The target is a peptidyl-prolyl cis-trans isomerase: MSQVKENNTVKVNYTGKLSDGQIFDSSEGREPLEFTLGQGQLIPGFEKGVLDMKLNEKKTITIPKEEAYGEIHEQLKQEVNKADLPQDMKPEVGMGLVSKSPEGQERNLRVIEVKEDSIVVDGNHPLAGKDLIFDLEVVEIKDAEVAK

The starting nanobody, numbered sequentially along its chain: QVQLVESGGGLVQAGDSLRLSCAASGRGFSTQSMGWFRQALGKEREFVAVIFSIGGYTYYTDSVKGRFTISRDNAKNTVYLQMNSLKPEDTAVYYCARFRDLRNFPLYDESAYDYWGQGTQVTVSS

Here is the predicted structure of the unmutated complex.
């Protein structure tokens, strides 16, 4: 029977959950997710979980954080002086920021602590440090662009 | 098929407030993270804000934090952008977009968003 292989283009229905059952993303109410395996388009654990699935197969996988959004990196947490913030800003825990580093790189930051004269921001992905659970269903497999 | 329809734009004076709405069609809105981008005349489209389906986490670009609030109403399949203390530099077309976490792009990158509305114009006069 046809199975998903590297370089196939597939359409997949999915529901992504945290270990407590909270859903963080789902194809419900949308078209199935279309992607080509082996091109790094998605998180590695998702691509690996779809590999070798058969058409119309349903499967539940657990993607370890190393194959998803990785470990929490403490060096991406930084303390920022409130004097360096825009004057209109009232920082709150959970508030997200997109900012430029001194080197000119844009960064995604989230306020995780508010202190008297400073805040602590976190540049980790919101799902960093989390194992992810996916319910998967392969609904289409296309072979047409596979190299010889 | 998902459709995103922005509304609530218009002409306002500096210091005014405006609330943008983005109505999403289809099922599954409550599990979808949604964002706002804007494009000023002659500039690249830039990230404004995103609200995650998980935990209600929000992120904002530096120039709007403290003035803009993104929120959602899952019963109405709608995401909002409350814009307070508007400035002339906030003048832009504002776009609603659907974030796709699995795409492995930063949340401020357009490539992380898989569907876009048509946009609504906001003009802030001095």
């Amino acid at each position: 029977m046809s199975q998903v292989k590297e370089n196939n283009t597939v359409k997949v229905n999915y529901t992504g959950k945290l270990s407590d059952g909270q859903i963080f993303d789902s194809s419900e109410g949308r078209e199935p997710l279309e992607f080509t395996l082996g091109q790094g388009q998605l998180i590695p654990g998702f691509e690996k979980g779809v590999l070798d699935m058969k058409l119309n197969e349903k499967k539940t996988i657990t993607i370890p954080k190393e194959e998803a959004y990785g470990e929490i990196h403490e060096q991406l947490k930084q303390e920022v002086n409130k004097a360096d913030l825009p004057q209109d800003m009232k920082p709150e825990v959970g508030m997200g920021l997109v900012s430029k580093s001194p080197e000119g790189q844009e960064r995604n930051l989230r306020v995780i602590e508010v202190k008297e004269d400073s805040i602590v921001v976190d540049g980790n992905h919101p799902l960093a440090g989390k194992d992810l659970i996916f319910d998967l269903e392969v609904v289409e497999i296309k072979d047409a662009e596979v190299a010889k | 098929q998902v459709q995103l329809v922005e509304s609530g734009g218009g002409l306002v004076q500096a210091g005014d407030s405006l609330r943008l709405s983005c109505a999403a069609s289809g099922r599954g809105f409550s599990t979808q993270s949604m964002g706002w981008f804007r494009q000023a005349l002659g500039k690249e489209r830039e990230f404004v804000a995103v609200i995650f389906s998980i935990g209600g986490y929000t992120y904002y670009t530096d120039s709007v934090k403290g003035r803009f609030t993104i929120s959602r109403d899952n019963a109405k399949n709608t995401v909002y952008l409350q814009m307070n203390s508007l400035k002339p530099e906030d003048t832009a077309v504002y776009y609603c977009a659907r974030f796709r976490d699995l795409r492995n792009f930063p949340l401020y990158d357009e490539s992380a968003y898989d569907y876009w509305g048509q946009g609504t114009q906001v003009t802030v006069s001095s």

Every structure here, and every judgment about binding, comes from computation rather than measurement.

## Design 1: Y57I

Isoleucine replaces Tyr57 in the nanobody's CDR2. The tyrosine has no assignable contacts, because the starting sequence cannot be placed reliably on the target.

The substitution is expected to help greatly, and this design becomes the template for further changes. A defined complex emerges, with Ile57 against the target's Pro126. A compact aliphatic group probably fits beside the proline ring more easily than a bulky aromatic one.

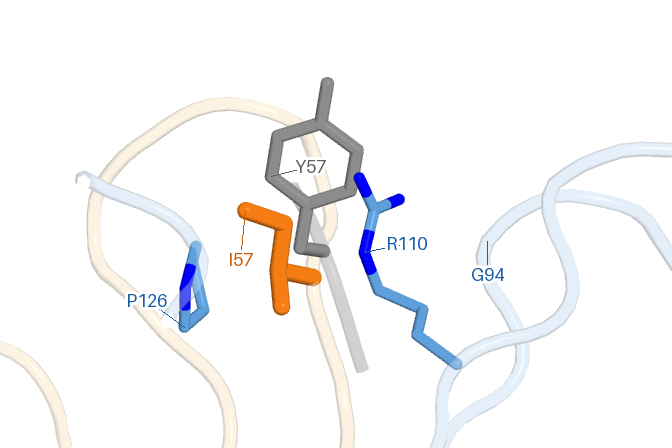
Y57I near the target's Gly94, Arg110 and Pro126, with the old side chain in gray, the new one in orange and target residues in blue. Each close-up shows one of several predicted models, with close polar atoms joined by dashes; some don't hold up in repeat predictions, and the text doesn't count them.

## Design 2: I54V

This substitution trims one carbon from CDR2's Ile54, which rests on the target's Leu18 and Phe24.

Predicted binding is essentially unchanged, so the template stays. Val54 keeps Phe24 but loses Leu18, suggesting that the extra reach contributes little.

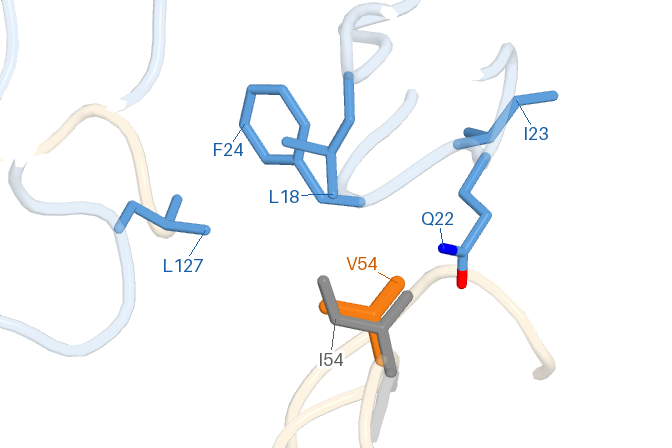
I54V beside the target's Leu18, Gln22, Ile23 and Phe24.

## Design 3: Y59F+L102R

In CDR2, Tyr59 lies against the target's Gly96, Leu97, Asn108, Arg110 and Pro126. In CDR3, Leu102 sits among the target's Tyr14, Ile43, Phe46 and Phe134, and forms a backbone hydrogen bond with Ile43.

Together the substitutions are expected to hurt badly and are dropped. No reliable complex remains. Burying a charged arginine in a hydrophobic pocket is a plausible cause, though the missing tyrosine hydroxyl could also matter.

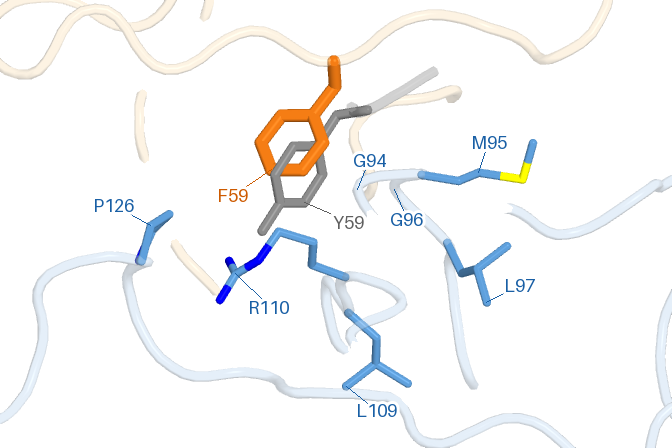
Y59F with the target's Gly96, Leu97, Arg110 and Pro126.

## Design 4: T58I+Y59S

Two CDR2 neighbors change. Thr58 makes a backbone hydrogen bond with the target's Gly96, while Tyr59 covers the patch around the target's Leu97, Arg110 and Pro126.

The pair is expected to hurt severely, and the template is kept. The nanobody no longer settles into a dependable position. Isoleucine could in principle retain the backbone bond, whereas serine cannot replace a ring's packing, so position 59 is the likelier, though unproven, cause.

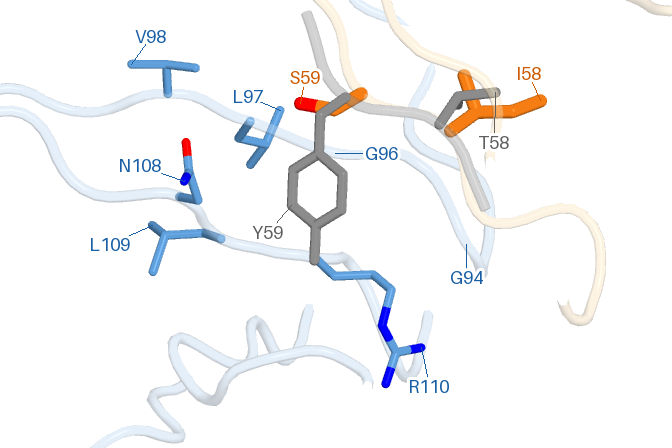
T58I+Y59S alongside the target's Gly96, Leu97, Val98 and Arg110.

## Design 5: L102I+L107F

Both substitutions are in CDR3. Leu102 occupies the target's pocket of Tyr14, Ile43, Phe46 and Phe134, and Leu107 touches the target's Asn108.

This combination is expected to help and becomes the template. Ile102 trades packing on the target's Ile43 for Leu33, keeps the backbone bond with Ile43, and adds one from its backbone to Asp25. Phe107 reaches the target's Val98 as well as Asn108. Nearby, the nanobody's Asn104 gains a hydrogen bond to the backbone of target Gly40. Better pocket fit and broader hydrophobic coverage may both contribute, but their shares cannot be separated.

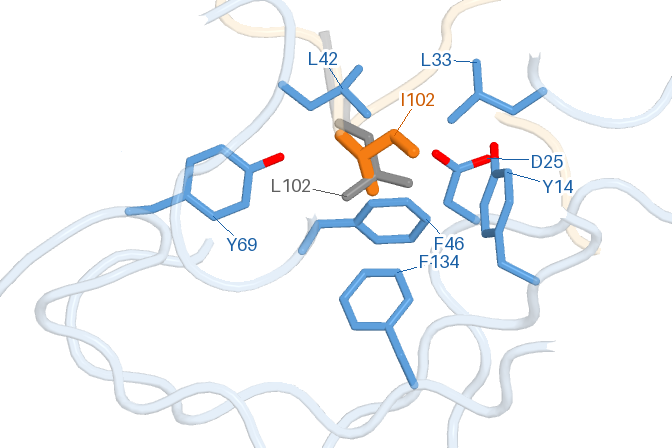
L102I among the target's Tyr14, Leu33, Phe46 and Phe134.

## Design 6: Y59L

Leucine replaces the nanobody's Tyr59, whose ring spans the target's Gly96, Leu97, Asn108, Arg110 and Pro126.

On its own, this substitution is expected to hurt greatly, so it is discarded. The model finds no convincing binding arrangement. Hydrophobicity alone seems insufficient here, probably because leucine lacks the flat face, length and polar tip of tyrosine.

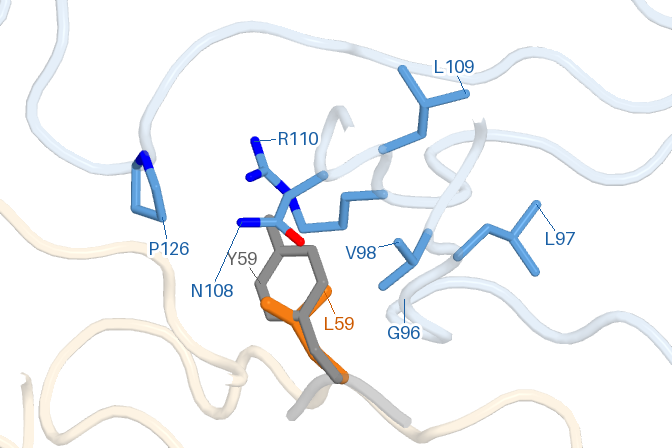
Y59L near the target's Gly96, Leu97, Asn108, Arg110 and Pro126.

## Design 7: R98L

Arg98, at the base of CDR3, touches the target's Arg30, bringing two positive charges close together. Leucine removes one of them.

The substitution is expected neither to help nor to hurt, and the template stands. Leu98 still contacts Arg30. The nanobody's Gln1, Val2 and Tyr115 gain contacts along target residues 29 to 31, while its Ile54 loses the target's Leu18, Gln22 and Ile23. These shifts may cancel, or the repulsion may have cost little.

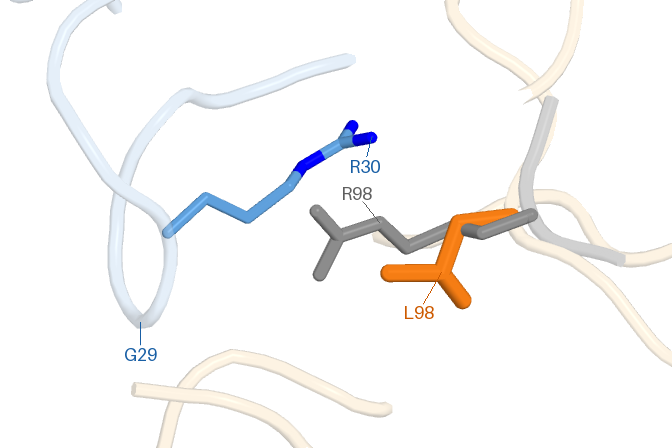
R98L next to the target's Gly29 and Arg30.

## Design 8: S53R+D101N

CDR2's Ser53 hydrogen-bonds to the backbone of target Phe24. CDR3's Asp101 lies on the target's Phe24 and Asp25, close to the latter's like charge, and its backbone bonds to the target's Asp25 and Tyr69.

Changing both is expected to hurt heavily, and neither is retained. The complex loses any well-defined geometry. Asparagine should ease the charge conflict, so suspicion falls on fitting a long arginine where serine closely approaches the target's backbone, although the pair leaves this unresolved.

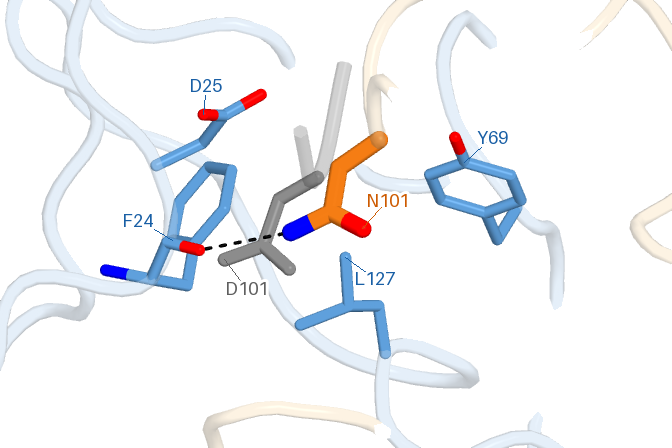
D101N with the target's Phe24, Asp25, Tyr69 and Leu127.

## Design 9: D101P

Now the nanobody's Asp101 alone changes, to proline, at its contact with the target's Phe24, Asp25 and Tyr69.

Proline is expected to help, making this design the template. Pro101 keeps the packing on Phe24 and Asp25 and the backbone bond to Tyr69. With no amide hydrogen to donate, it gives up the bond to Asp25, but the charge conflict also disappears. That relief, a nonpolar ring against Phe24 and a stiffer CDR3 could each explain the gain. Elsewhere, the nanobody's Gln32 moves its hydrogen bond from the backbone of target Glu28 to that of Ser26.

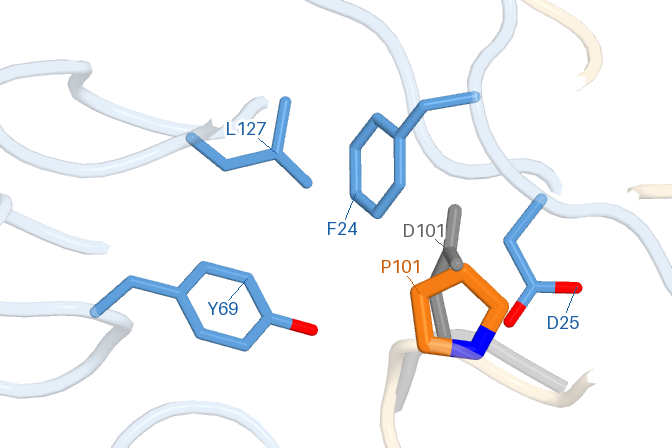
D101P beside the target's Phe24, Asp25 and Tyr69.

## Design 10: I54L+I57W

Two CDR2 isoleucines are replaced. Ile54 touches the target's Leu18, Gln22 and Phe24, and Ile57 rests on the target's Pro126.

These substitutions are expected to hurt and are not adopted. Leu54 keeps the same partners, and Trp57 even adds the target's Arg110. However, the nanobody's Ser53 and Gln32 lose their hydrogen bonds to the target's backbone. The large indole may nudge the loop out of place, consistent with the earlier preference for isoleucine over tyrosine, but Leu54 could share responsibility.

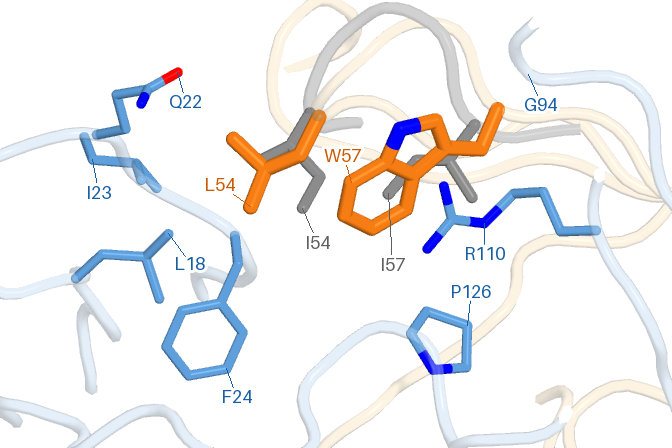
I54L+I57W with the target's Leu18, Gln22, Phe24, Arg110 and Pro126.

## Design 11: F99Y

This substitution adds a hydroxyl to CDR3's Phe99, which has no consistent contact with the target.

No real effect on binding is expected, and the template is unchanged. Tyr99 only grazes the target's His125, apparently too lightly to matter.

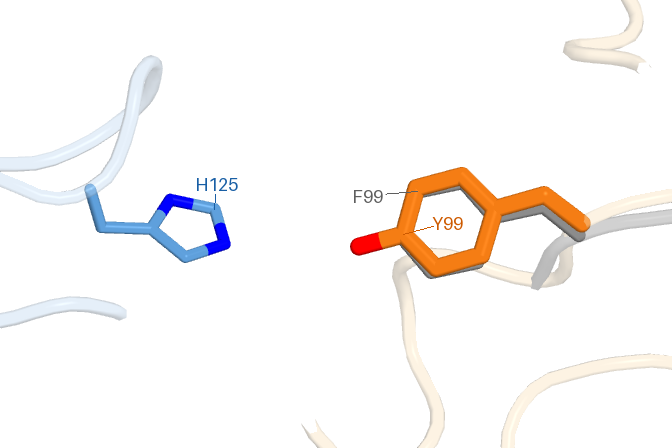
F99Y near the target's His125.

## Design 12: S111K

Lysine replaces Ser111, another CDR3 residue without a regular partner on the target.

The design is predicted to bind about as well as the template, which is retained. Lys111 finds no partner either, so its charge probably just faces solvent.

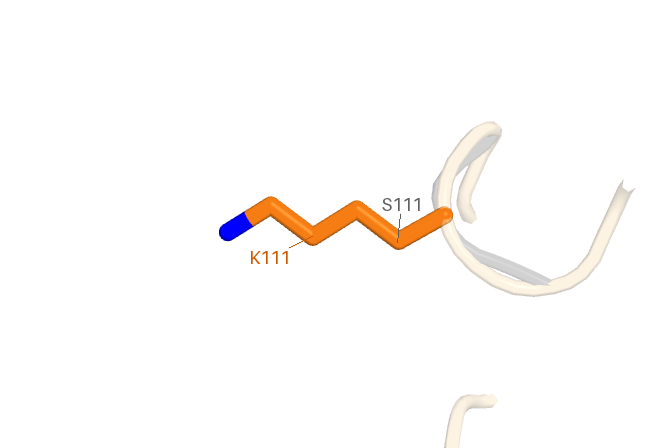
S111K, with no target residue close enough to be drawn.

## Design 13: T31S

In CDR1, Thr31 leans on the target's Ile23. Serine keeps its hydroxyl and removes its methyl group.

The expected effect is neutral, so Thr31 stays. Ser31 still touches Ile23, which suggests that the methyl is dispensable.

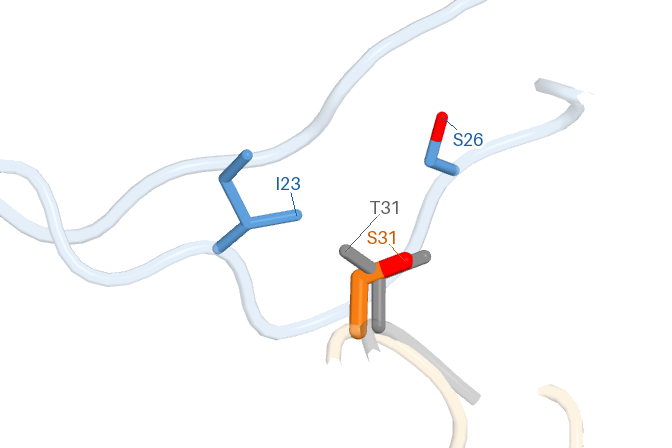
T31S beside the target's Ile23 and Ser26.

## Design 14: S53R+I57N

In the template's CDR2, Ser53 hydrogen-bonds to the backbone of the target's Ile23 and Phe24, and Ile57 covers the target's Pro126.

This pair is expected to hurt substantially and is set aside. The nanobody shifts, leaving Arg53 just brushing the target's Ile23 and Asn57 only glancing off its Arg110. The backbone bond between the nanobody's Thr58 and target Gly96 also breaks. Losing a short polar anchor and a hydrophobic contact probably unseats CDR2. Both designs containing S53R fare poorly, but neither isolates it.

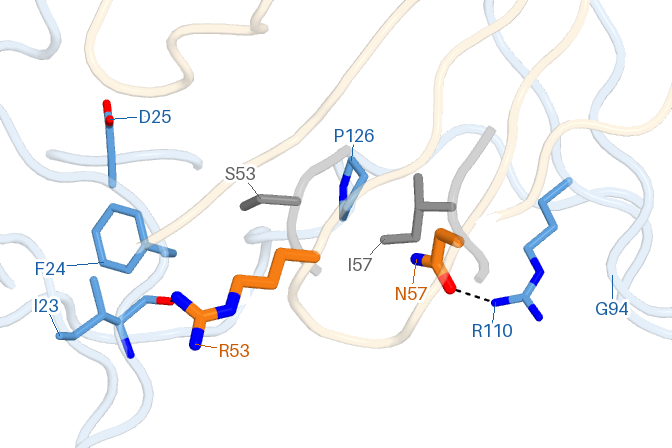
S53R+I57N near the target's Ile23, Phe24, Arg110 and Pro126.

## Design 15: Y59H

Histidine replaces the nanobody's Tyr59, which by now contacts target residues 96 to 98, Asn108 and Pro126, and both packs against and hydrogen-bonds to Arg110.

The substitution is expected to hurt sharply, so the template keeps its tyrosine. No trustworthy placement is found. Histidine is aromatic and can form hydrogen bonds, but it is probably too short and polar to cover this patch. Like the leucine result, this points to a need for tyrosine's combination of ring size and hydroxyl.

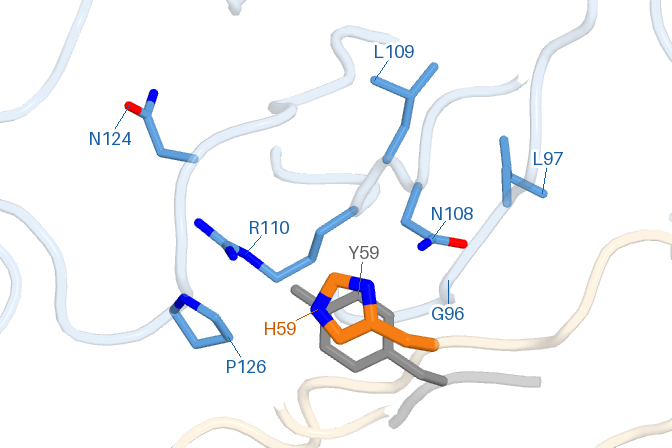
Y59H among the target's Gly96, Leu97, Asn108, Arg110 and Pro126.

## Design 16: I102F

Phenylalanine replaces CDR3's Ile102, which is surrounded by the target's Tyr14, Leu33, Leu42, Phe46 and Phe134 and makes a backbone bond with its Ile43.

The change is expected to hurt a great deal and is rejected. The model can no longer dock the nanobody with confidence. A pocket that accepts leucine and isoleucine likely lacks room for a rigid phenyl ring, however hydrophobic it is.

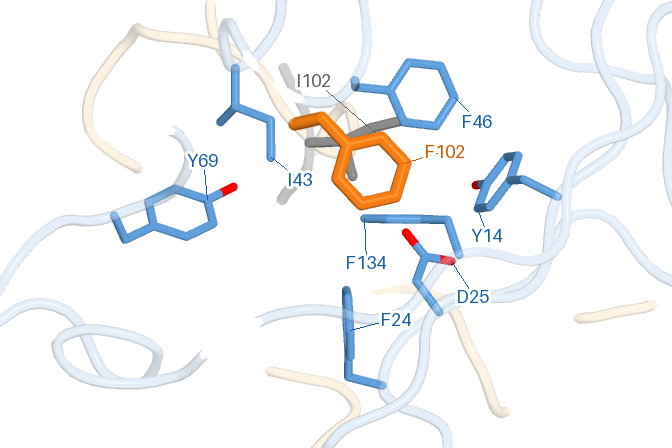
I102F with the target's Tyr14, Phe24, Ile43, Phe46 and Phe134.

## What the predictions favor

The best design is the last template, Y57I+D101P+L102I+L107F. It is predicted to bind far better than the starting nanobody, although its modelled interface is only moderately certain.

Its sequence is: QVQLVESGGGLVQAGDSLRLSCAASGRGFSTQSMGWFRQALGKEREFVAVIFSIGGITYYTDSVKGRFTISRDNAKNTVYLQMNSLKPEDTAVYYCARFRPIRNFPFYDESAYDYWGQGTQVTVSS

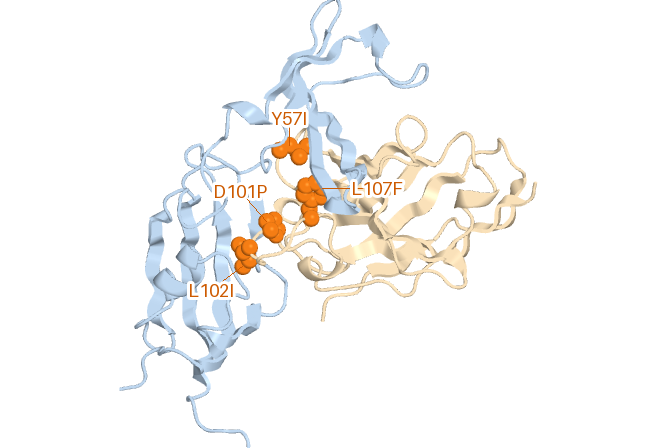
The final complex, with the target in pale blue, the nanobody in pale orange and the side chains that differ from the start as orange spheres.

The predictions favor an interface carried by CDR3 and CDR2. In CDR3, position 102 needs a medium-sized aliphatic side chain for the target's pocket around Tyr14, Phe46 and Phe134. Proline at 101 is preferred to aspartate beside the target's Phe24 and Asp25. Phenylalanine at 107 covers the target's Val98, Asn108 and Pro126, though its benefit is seen only together with Ile102.

In CDR2, the models favor tyrosine at 59, a compact hydrophobic residue at 57 against the target's Pro126, and probably a small hydrogen-bonding residue at 53. Nanobody residues 58, 60 and 62 make backbone bonds along the target's strand from Gly94 to Val98, an arrangement worth preserving. Positions 31, 54, 98, 99 and 111 tolerate the single substitutions tried, without predicted gain.

The clearest things to avoid are replacing Tyr59 and putting an aromatic ring at 102. Bulky aromatics or asparagine at 57 and arginine at 53 or 102 also look unfavorable, though most of that evidence comes from paired substitutions.